# A minibinder for an Amycolatopsis azoreductase

## The starting interface

The target was the FMN-dependent NADH-azoreductase of Amycolatopsis sp., possibly a single domain of it. All structures and changes in binding described here were computed, and none was measured.

Target sequence: MMHLLHIDSSIQGNRSVTRKLTARAADVWRTAHPRGTFTYRDLGTNPVPHLDAITGPARLLPAEQHDSAQAASWALSEELVNEIKAADTVLLGLPLYNFGPPSSVKAWVDHLIASGLSV

Starting 70-residue binder: SEEAEEARRLFEEALERAKAPPRGRPLVVIVTDRGEVVIASRGRERAAGMSEAERRYAEALARLLRRLMR

Computed backbone of the complex, before any changes:
């Protein structure tokens, strides 16, 4: 079964070029795969929390030693990685500002690295 | 411009690839606010319309995502 992971990250709403381009690509994909499934994640409107001094080290501990903040952060990292693992196609809108990618993309990437490197 | 035309061509290629991806081969498509595109599939990344620094970032991210996929 074909699965699309569609991720937007623009902080702009209907003016976002990346949202328009990814929406077009997603429409093409869904038309070509009418029995396919998809996941949508909007890092611009619903950013993931940044890892911090409490949640960053969670990858170094067994799950039974996590406090509640660490357990929630680790569960989010697992959810984000599992979304990617389920996909045959990942479609990412990545507005590149003068000083690099959006901070929400960096937070998302940090979760991906933490779970992939420590397990 | 020549850069814009190349980026448009690569985006159309990404759309075609999305219609019929090879089985068991993850596909990553990254698009920017200038219409620049990175396509990553089976150990290859192609980018158009980006500065060198932007390309390095987008290609590295595409490689990370592809490695996490299957």

The binder's strand 1 paired with the target's strand, with L27, V29 and V31 making backbone hydrogen bonds to target D88, V90, L92 and L94. Binder helix 1 lay along the target helix carrying L21, A25 and V28, where binder E12 formed a salt bridge with target R24. Helix 2 covered a hydrophobic face including target I84, L92, W108 and L112.

Each variant was compared with the parent sequence, meaning the best design up to that point. Edits always refer to binder residues.

## Helix 1

A18->D replaced an alanine that only grazed target W29 and H33. Predicted affinity decreased. The aspartate found no steady partner, binder L15 lost target A25, and binder K19 lost target A32 and H33. A carboxylate is costly to strip of water and probably suited this largely nonpolar patch poorly.

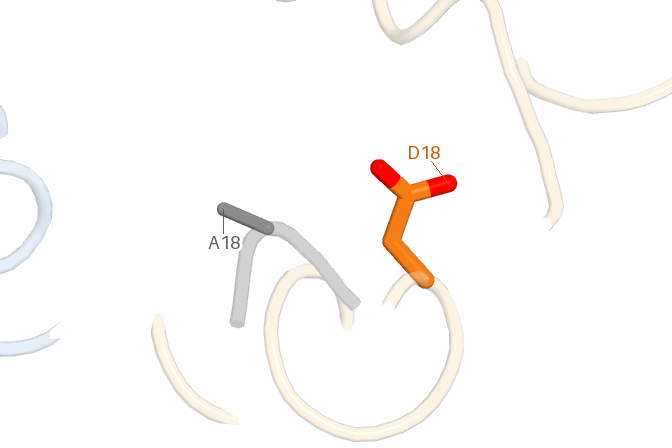
A18->D with the old binder overlaid on the new pose and no target residue near enough to draw; close-ups show old side chains in gray, new ones in orange and target residues in blue. Here and below, any dashes link polar atoms that lie close in one sampled model; some don't hold up in repeat predictions, and the text doesn't count them.

R17->E and A20->N together changed two helix 1 residues that had no steady target contact. The pair came out ahead in the prediction and entered the parent sequence. Neither new residue engaged the target, so the contacts did not explain the gain.

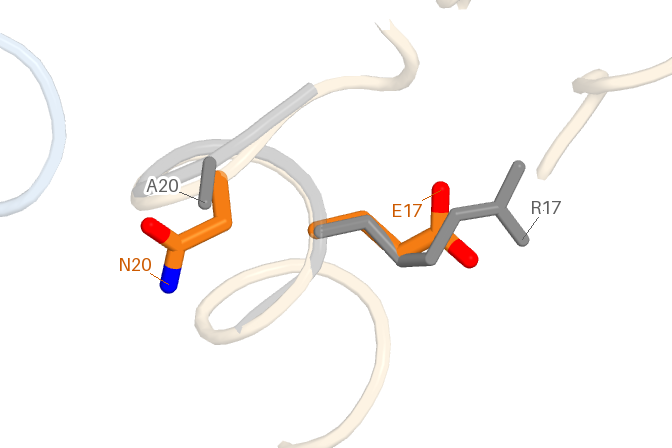
R17->E and A20->N, with no target residue close enough to draw.

## The central strand and its flanks

The next variant combined K19->N, P26->H and L61->Y. K19 had rested on target V28 and A32 and hydrogen-bonded to the H33 backbone, loop residue P26 had brushed target D88, and L61 in helix 2 had sat on target L92. The set was predicted to destabilize the complex greatly. N19 kept only A32, H26 made glancing contacts, and Y61 left L92 for target L94, P101, V105 and V109, while binder Y57 lost L94. The larger ring may have crowded its neighbor, though no edit was tested alone.

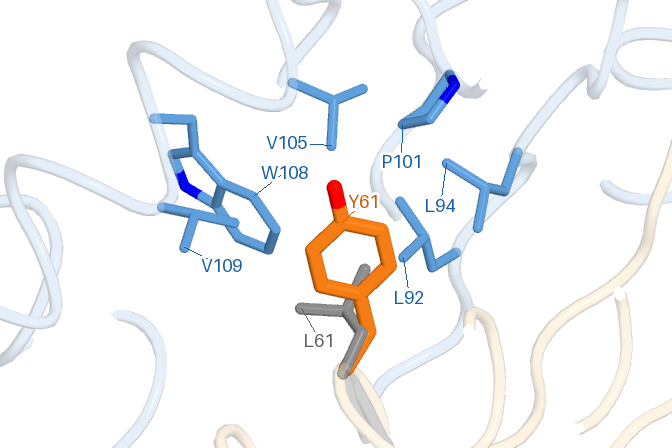
L61->Y among target L92, L94, P101, V105, W108 and V109.

L15->Y and V29->P altered a leucine lying against target A25 and V28 and a valine that touched target L91 and bonded to the V90 and L92 backbone. Predicted affinity fell sharply. The binder adopted a different pose, with Y15 on target P101 and K106 and P29 without steady contact. Proline lacks the amide hydrogen needed for strand pairing, making it a plausible cause, but the tyrosine may have contributed.

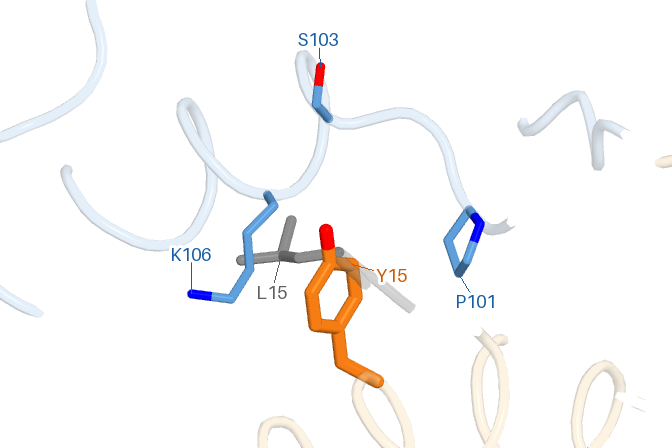
L15->Y near target P101, S103 and K106, with the old binder overlaid on the new pose.

R25->Y exchanged a loop arginine that just reached target D88. It was predicted to be harmless, and the parent sequence was kept. The tyrosine made no steady contact, and new contacts of binder L64 and L68 with target L117 and G116 brought no evident benefit.

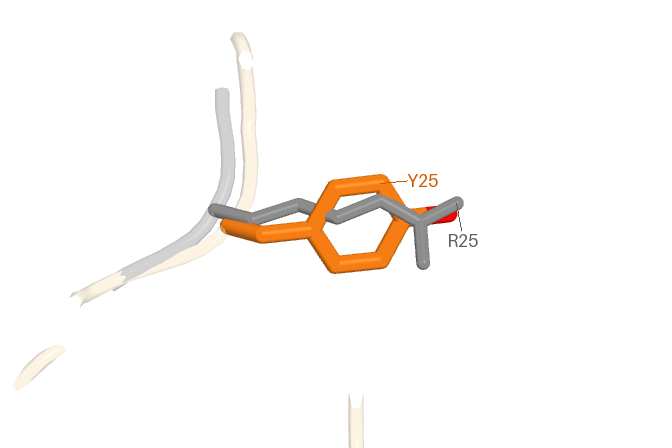
R25->Y, with no target residue within drawing range.

P21->N removed a loop proline that lay on target M2 and H33, while V29->D replaced the valine paired with target V90 and L92. This variant came out far behind in the prediction. The pose changed, and neither new residue held a contact. Aspartate favors strands poorly and would put a charge beside target L91, though the loss of the proline could also have mattered.

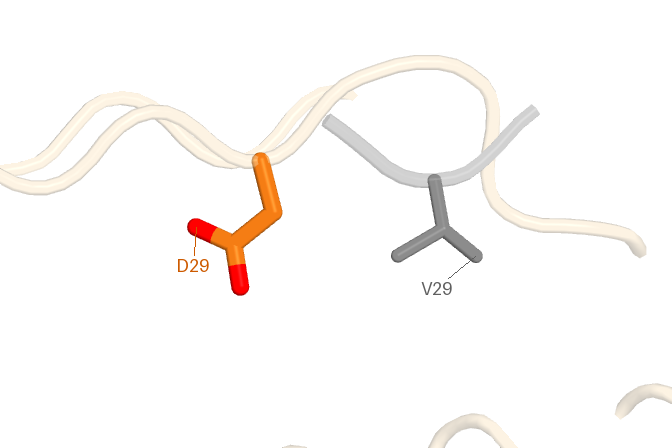
V29->D with the old binder overlaid on the new pose and no target residue near enough to draw.

L27->M, A58->F and L65->W were made together. L27 had paired with target D88 and V90 and touched T89, A58 had skimmed target L94, and L65 had contacted target I84 and W108. The combination was predicted to be very harmful. No reliable pose emerged, so the new contacts could not be read. Two added aromatics may have overfilled the face under helix 2.

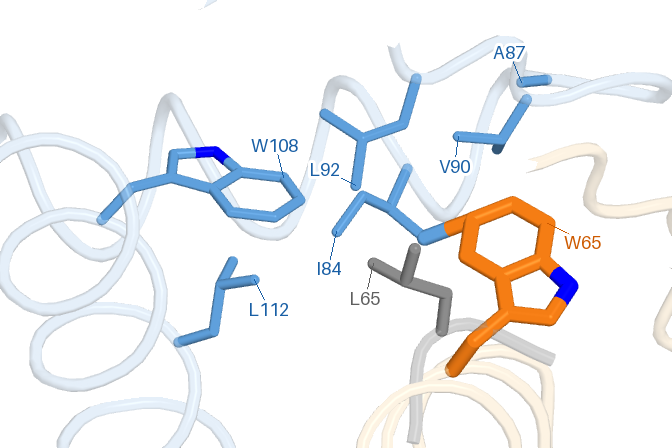
L65->W with target I84, A87, V90, L92, W108 and L112.

## The end of helix 1 and the loops

K19->H and G35->W changed the lysine spanning target V28, A32 and H33 and a loop glycine that scarcely met target L21. Predicted affinity went down. W35 settled on L21, but H19 retained only A32, and the binder's E12 lost its salt bridge. As with asparagine, the shorter side chain at 19 missed V28, which may account for part of the decrease.

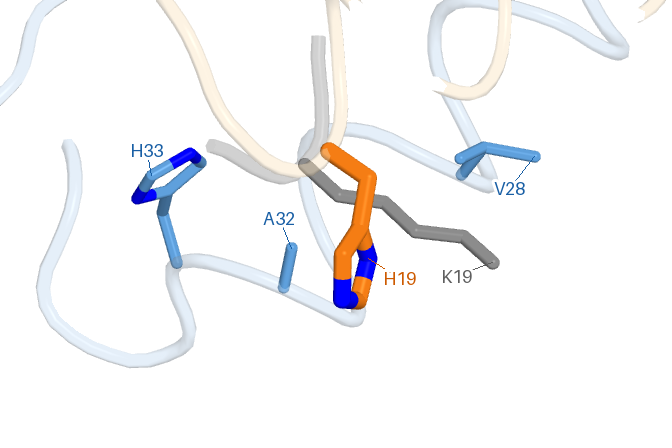
K19->H beside target V28, A32 and H33.

A18->I enlarged an alanine that, in this parent sequence, rested against target W29. The edit was predicted to stabilize the complex and was carried forward. Isoleucine touched target V28 as well as W29, and a hydrogen bond formed with the H33 backbone, although binder F11 lost target A25. A medium-sized hydrocarbon probably filled the nonpolar space where aspartate had been unwelcome.

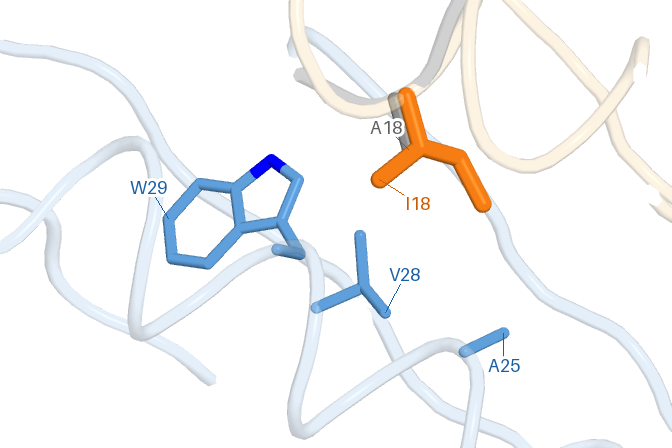
A18->I against target A25, V28 and W29.

R23->E reversed the charge of a loop residue with no lasting target contact. Predicted affinity was essentially unchanged, and the edit was not kept. The glutamate also stayed unengaged.

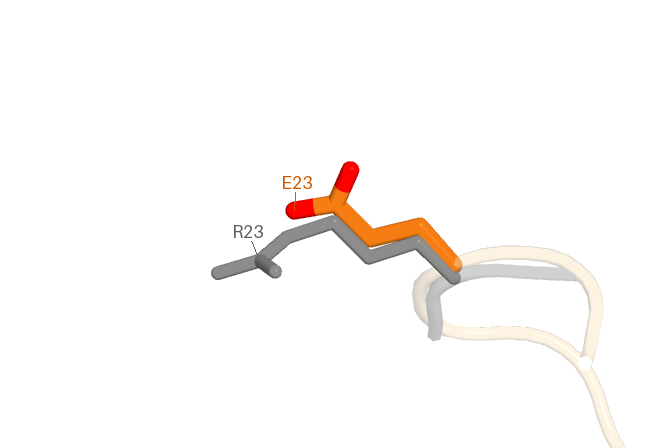
R23->E, with no target residue close enough to show.

R42->D reversed another loop charge that had no steady partner on the target. The variant came out level in the prediction, leaving the parent sequence as it was. The aspartate found no partner either, suggesting that charge here mattered little.

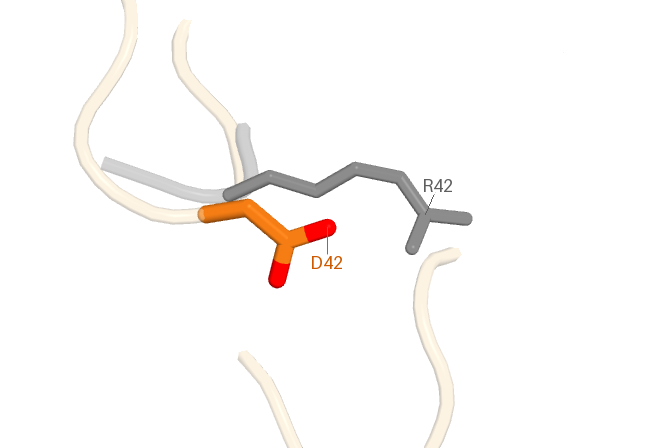
R42->D, with no target residue in drawing range.

P21->L, S41->P and R42->D combined a change to the proline on target M2 and H33 with two loop edits at positions lacking steady contacts. Predicted affinity increased, and all three joined the parent sequence. L21 lay against target M2 and D88, while P41 and D42 stayed unengaged. Binder F11 regained target A25 and V31 gained target T22, though binder K19 lost target A32 and D33 lost its bond to the target L96 backbone. Since R42->D alone had been neutral, the leucine's packing or a loop stiffened by proline seemed likelier explanations.

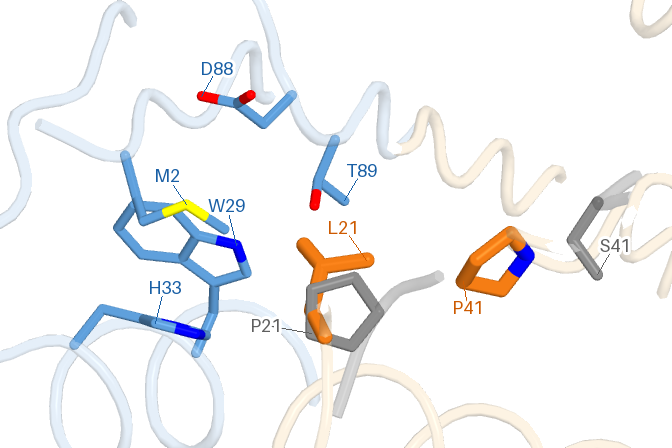
P21->L and S41->P, shown with target M2, W29, H33, D88 and T89.

## Helix 2 and the interface rim

L65->Y replaced the leucine seated on target I84 and W108. It was predicted to destabilize the complex severely. Tyrosine kept both partners and added target V90 and L92, but binder L68 lost target L112 and binder L21 lost target D88. As the earlier tryptophan variant had hinted, the site probably lacked room for a large ring, and burying a hydroxyl may have added to the cost.

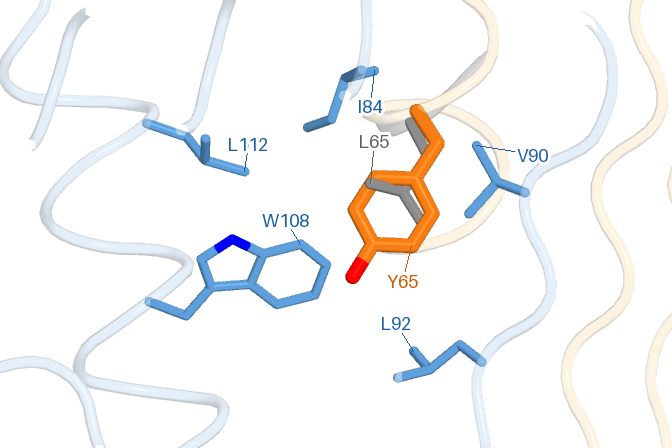
L65->Y among target I84, V90, L92, W108 and L112.

R70->W changed the binder's C-terminal residue, which had no steady target contact. The prediction hardly moved, and the edit was dropped. Tryptophan made no lasting contact either, so its nonpolar surface apparently went unused.

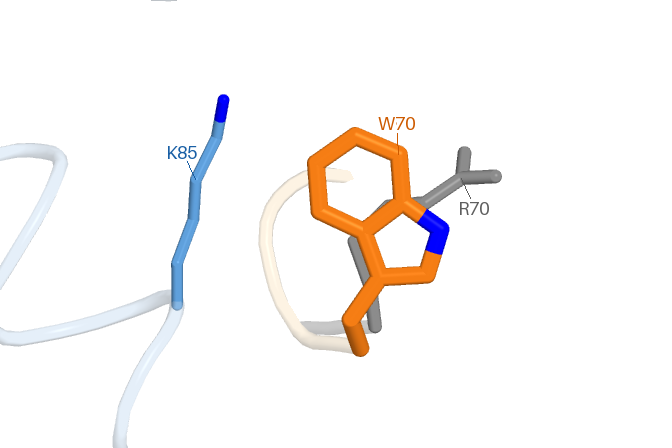
R70->W near target K85.

I18->W, G24->N and D33->Q came as a set. I18 had covered target A25, V28 and W29, G24 had grazed target D88, and D33 had touched target P95 and Y97. Predicted affinity decreased steeply. The pose shifted, W18 kept only A25, N24 and Q33 had no steady contacts, and binder L21 lost both its partners. Tryptophan may have been too large for the space isoleucine filled, although the loop edits could share responsibility.

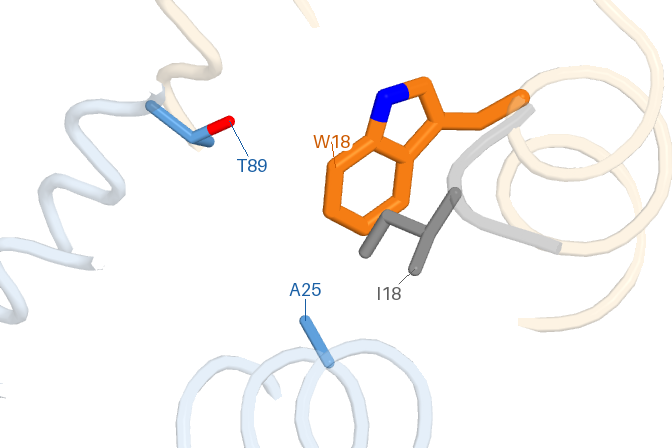
I18->W with target A25 and T89, the old binder overlaid on the new pose.

I30->A and Y57->E changed a strand isoleucine on target L92 and L94 and a helix 2 tyrosine on target L94, L96 and P101. The pair finished far behind in the prediction. A30 touched L94 and L96 but not L92, and E57 kept only P101. A new salt bridge from binder R23 to target D88 did not compensate. Together the edits probably left the leucine patch poorly covered, with a charge beside it.

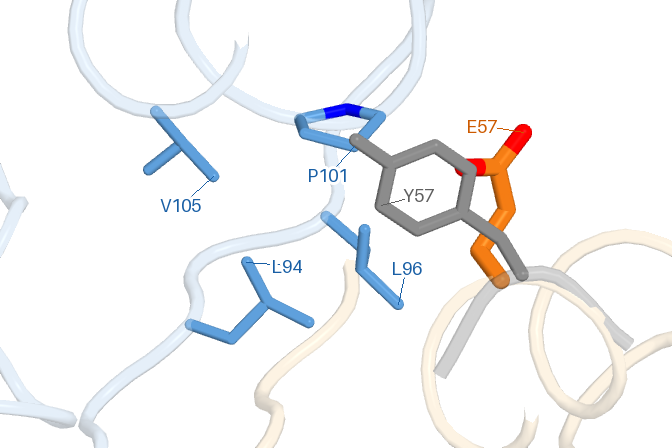
Y57->E near target L94, L96, P101 and V105.

E12->D shortened the glutamate paired with target R24, and L68->F enlarged a leucine on target I84 and L112. Together they were predicted to be highly harmful. D12 lost the salt bridge, presumably for lack of reach, while F68 kept its partners and added target V81 and G116. Either the lost bridge or crowding by the ring could have been responsible.

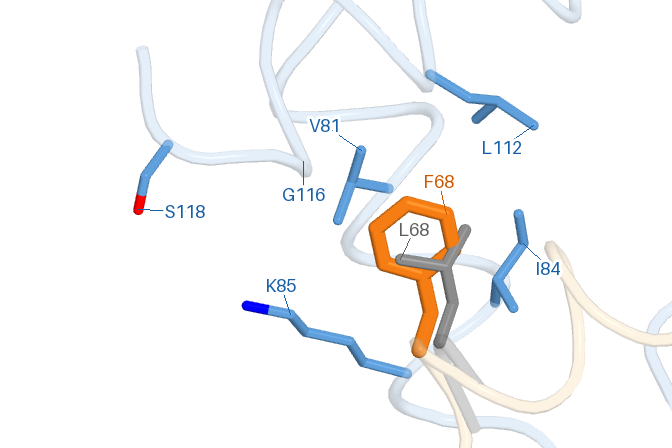
L68->F among target V81, I84, K85, L112, G116 and S118.

## What the target wants from a binder

The best design carried R17->E, A18->I, A20->N, P21->L, S41->P and R42->D. It came out far ahead of the start in the prediction, with a confidently modelled interface.

Final sequence: SEEAEEARRLFEEALEEIKNLPRGRPLVVIVTDRGEVVIAPDGRERAAGMSEAERRYAEALARLLRRLMR

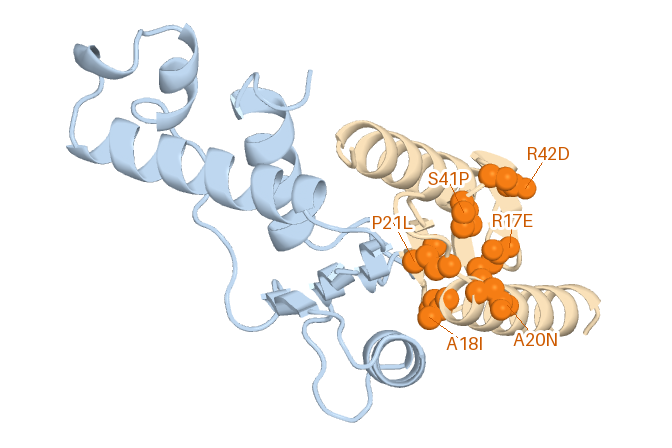
The final complex, with the target in pale blue, the binder in pale orange and side chains differing from the start as orange spheres.

The predictions favored an intact strand pairing through binder L27, V29 and V31, with nonpolar cover on both sides. On helix 1, that meant F11 and L15 against the target helix and a medium-sized aliphatic residue at 18 for target A25, V28 and W29. The best design also retained the long side chains of E12, reaching target R24, and K19, reaching target V28, and placed L21 on target M2.

On the other side, the predictions favored keeping binder I30 and Y57 over the patch around target L94, and leucines at 61, 65 and 68 against target L92, I84, W108 and L112, with M69 alongside. Single charge reversals at 23 and 42 and aromatics at 25 and 70 made little predicted difference.

The clearest things to avoid were aspartate at 18 and tyrosine at 65, each tested alone. Combined edits also argued against proline or aspartate at 29, tryptophan at 18, shorter residues at 12 and 19, and further aromatics on helix 2, where extra contacts repeatedly came with weaker predicted binding.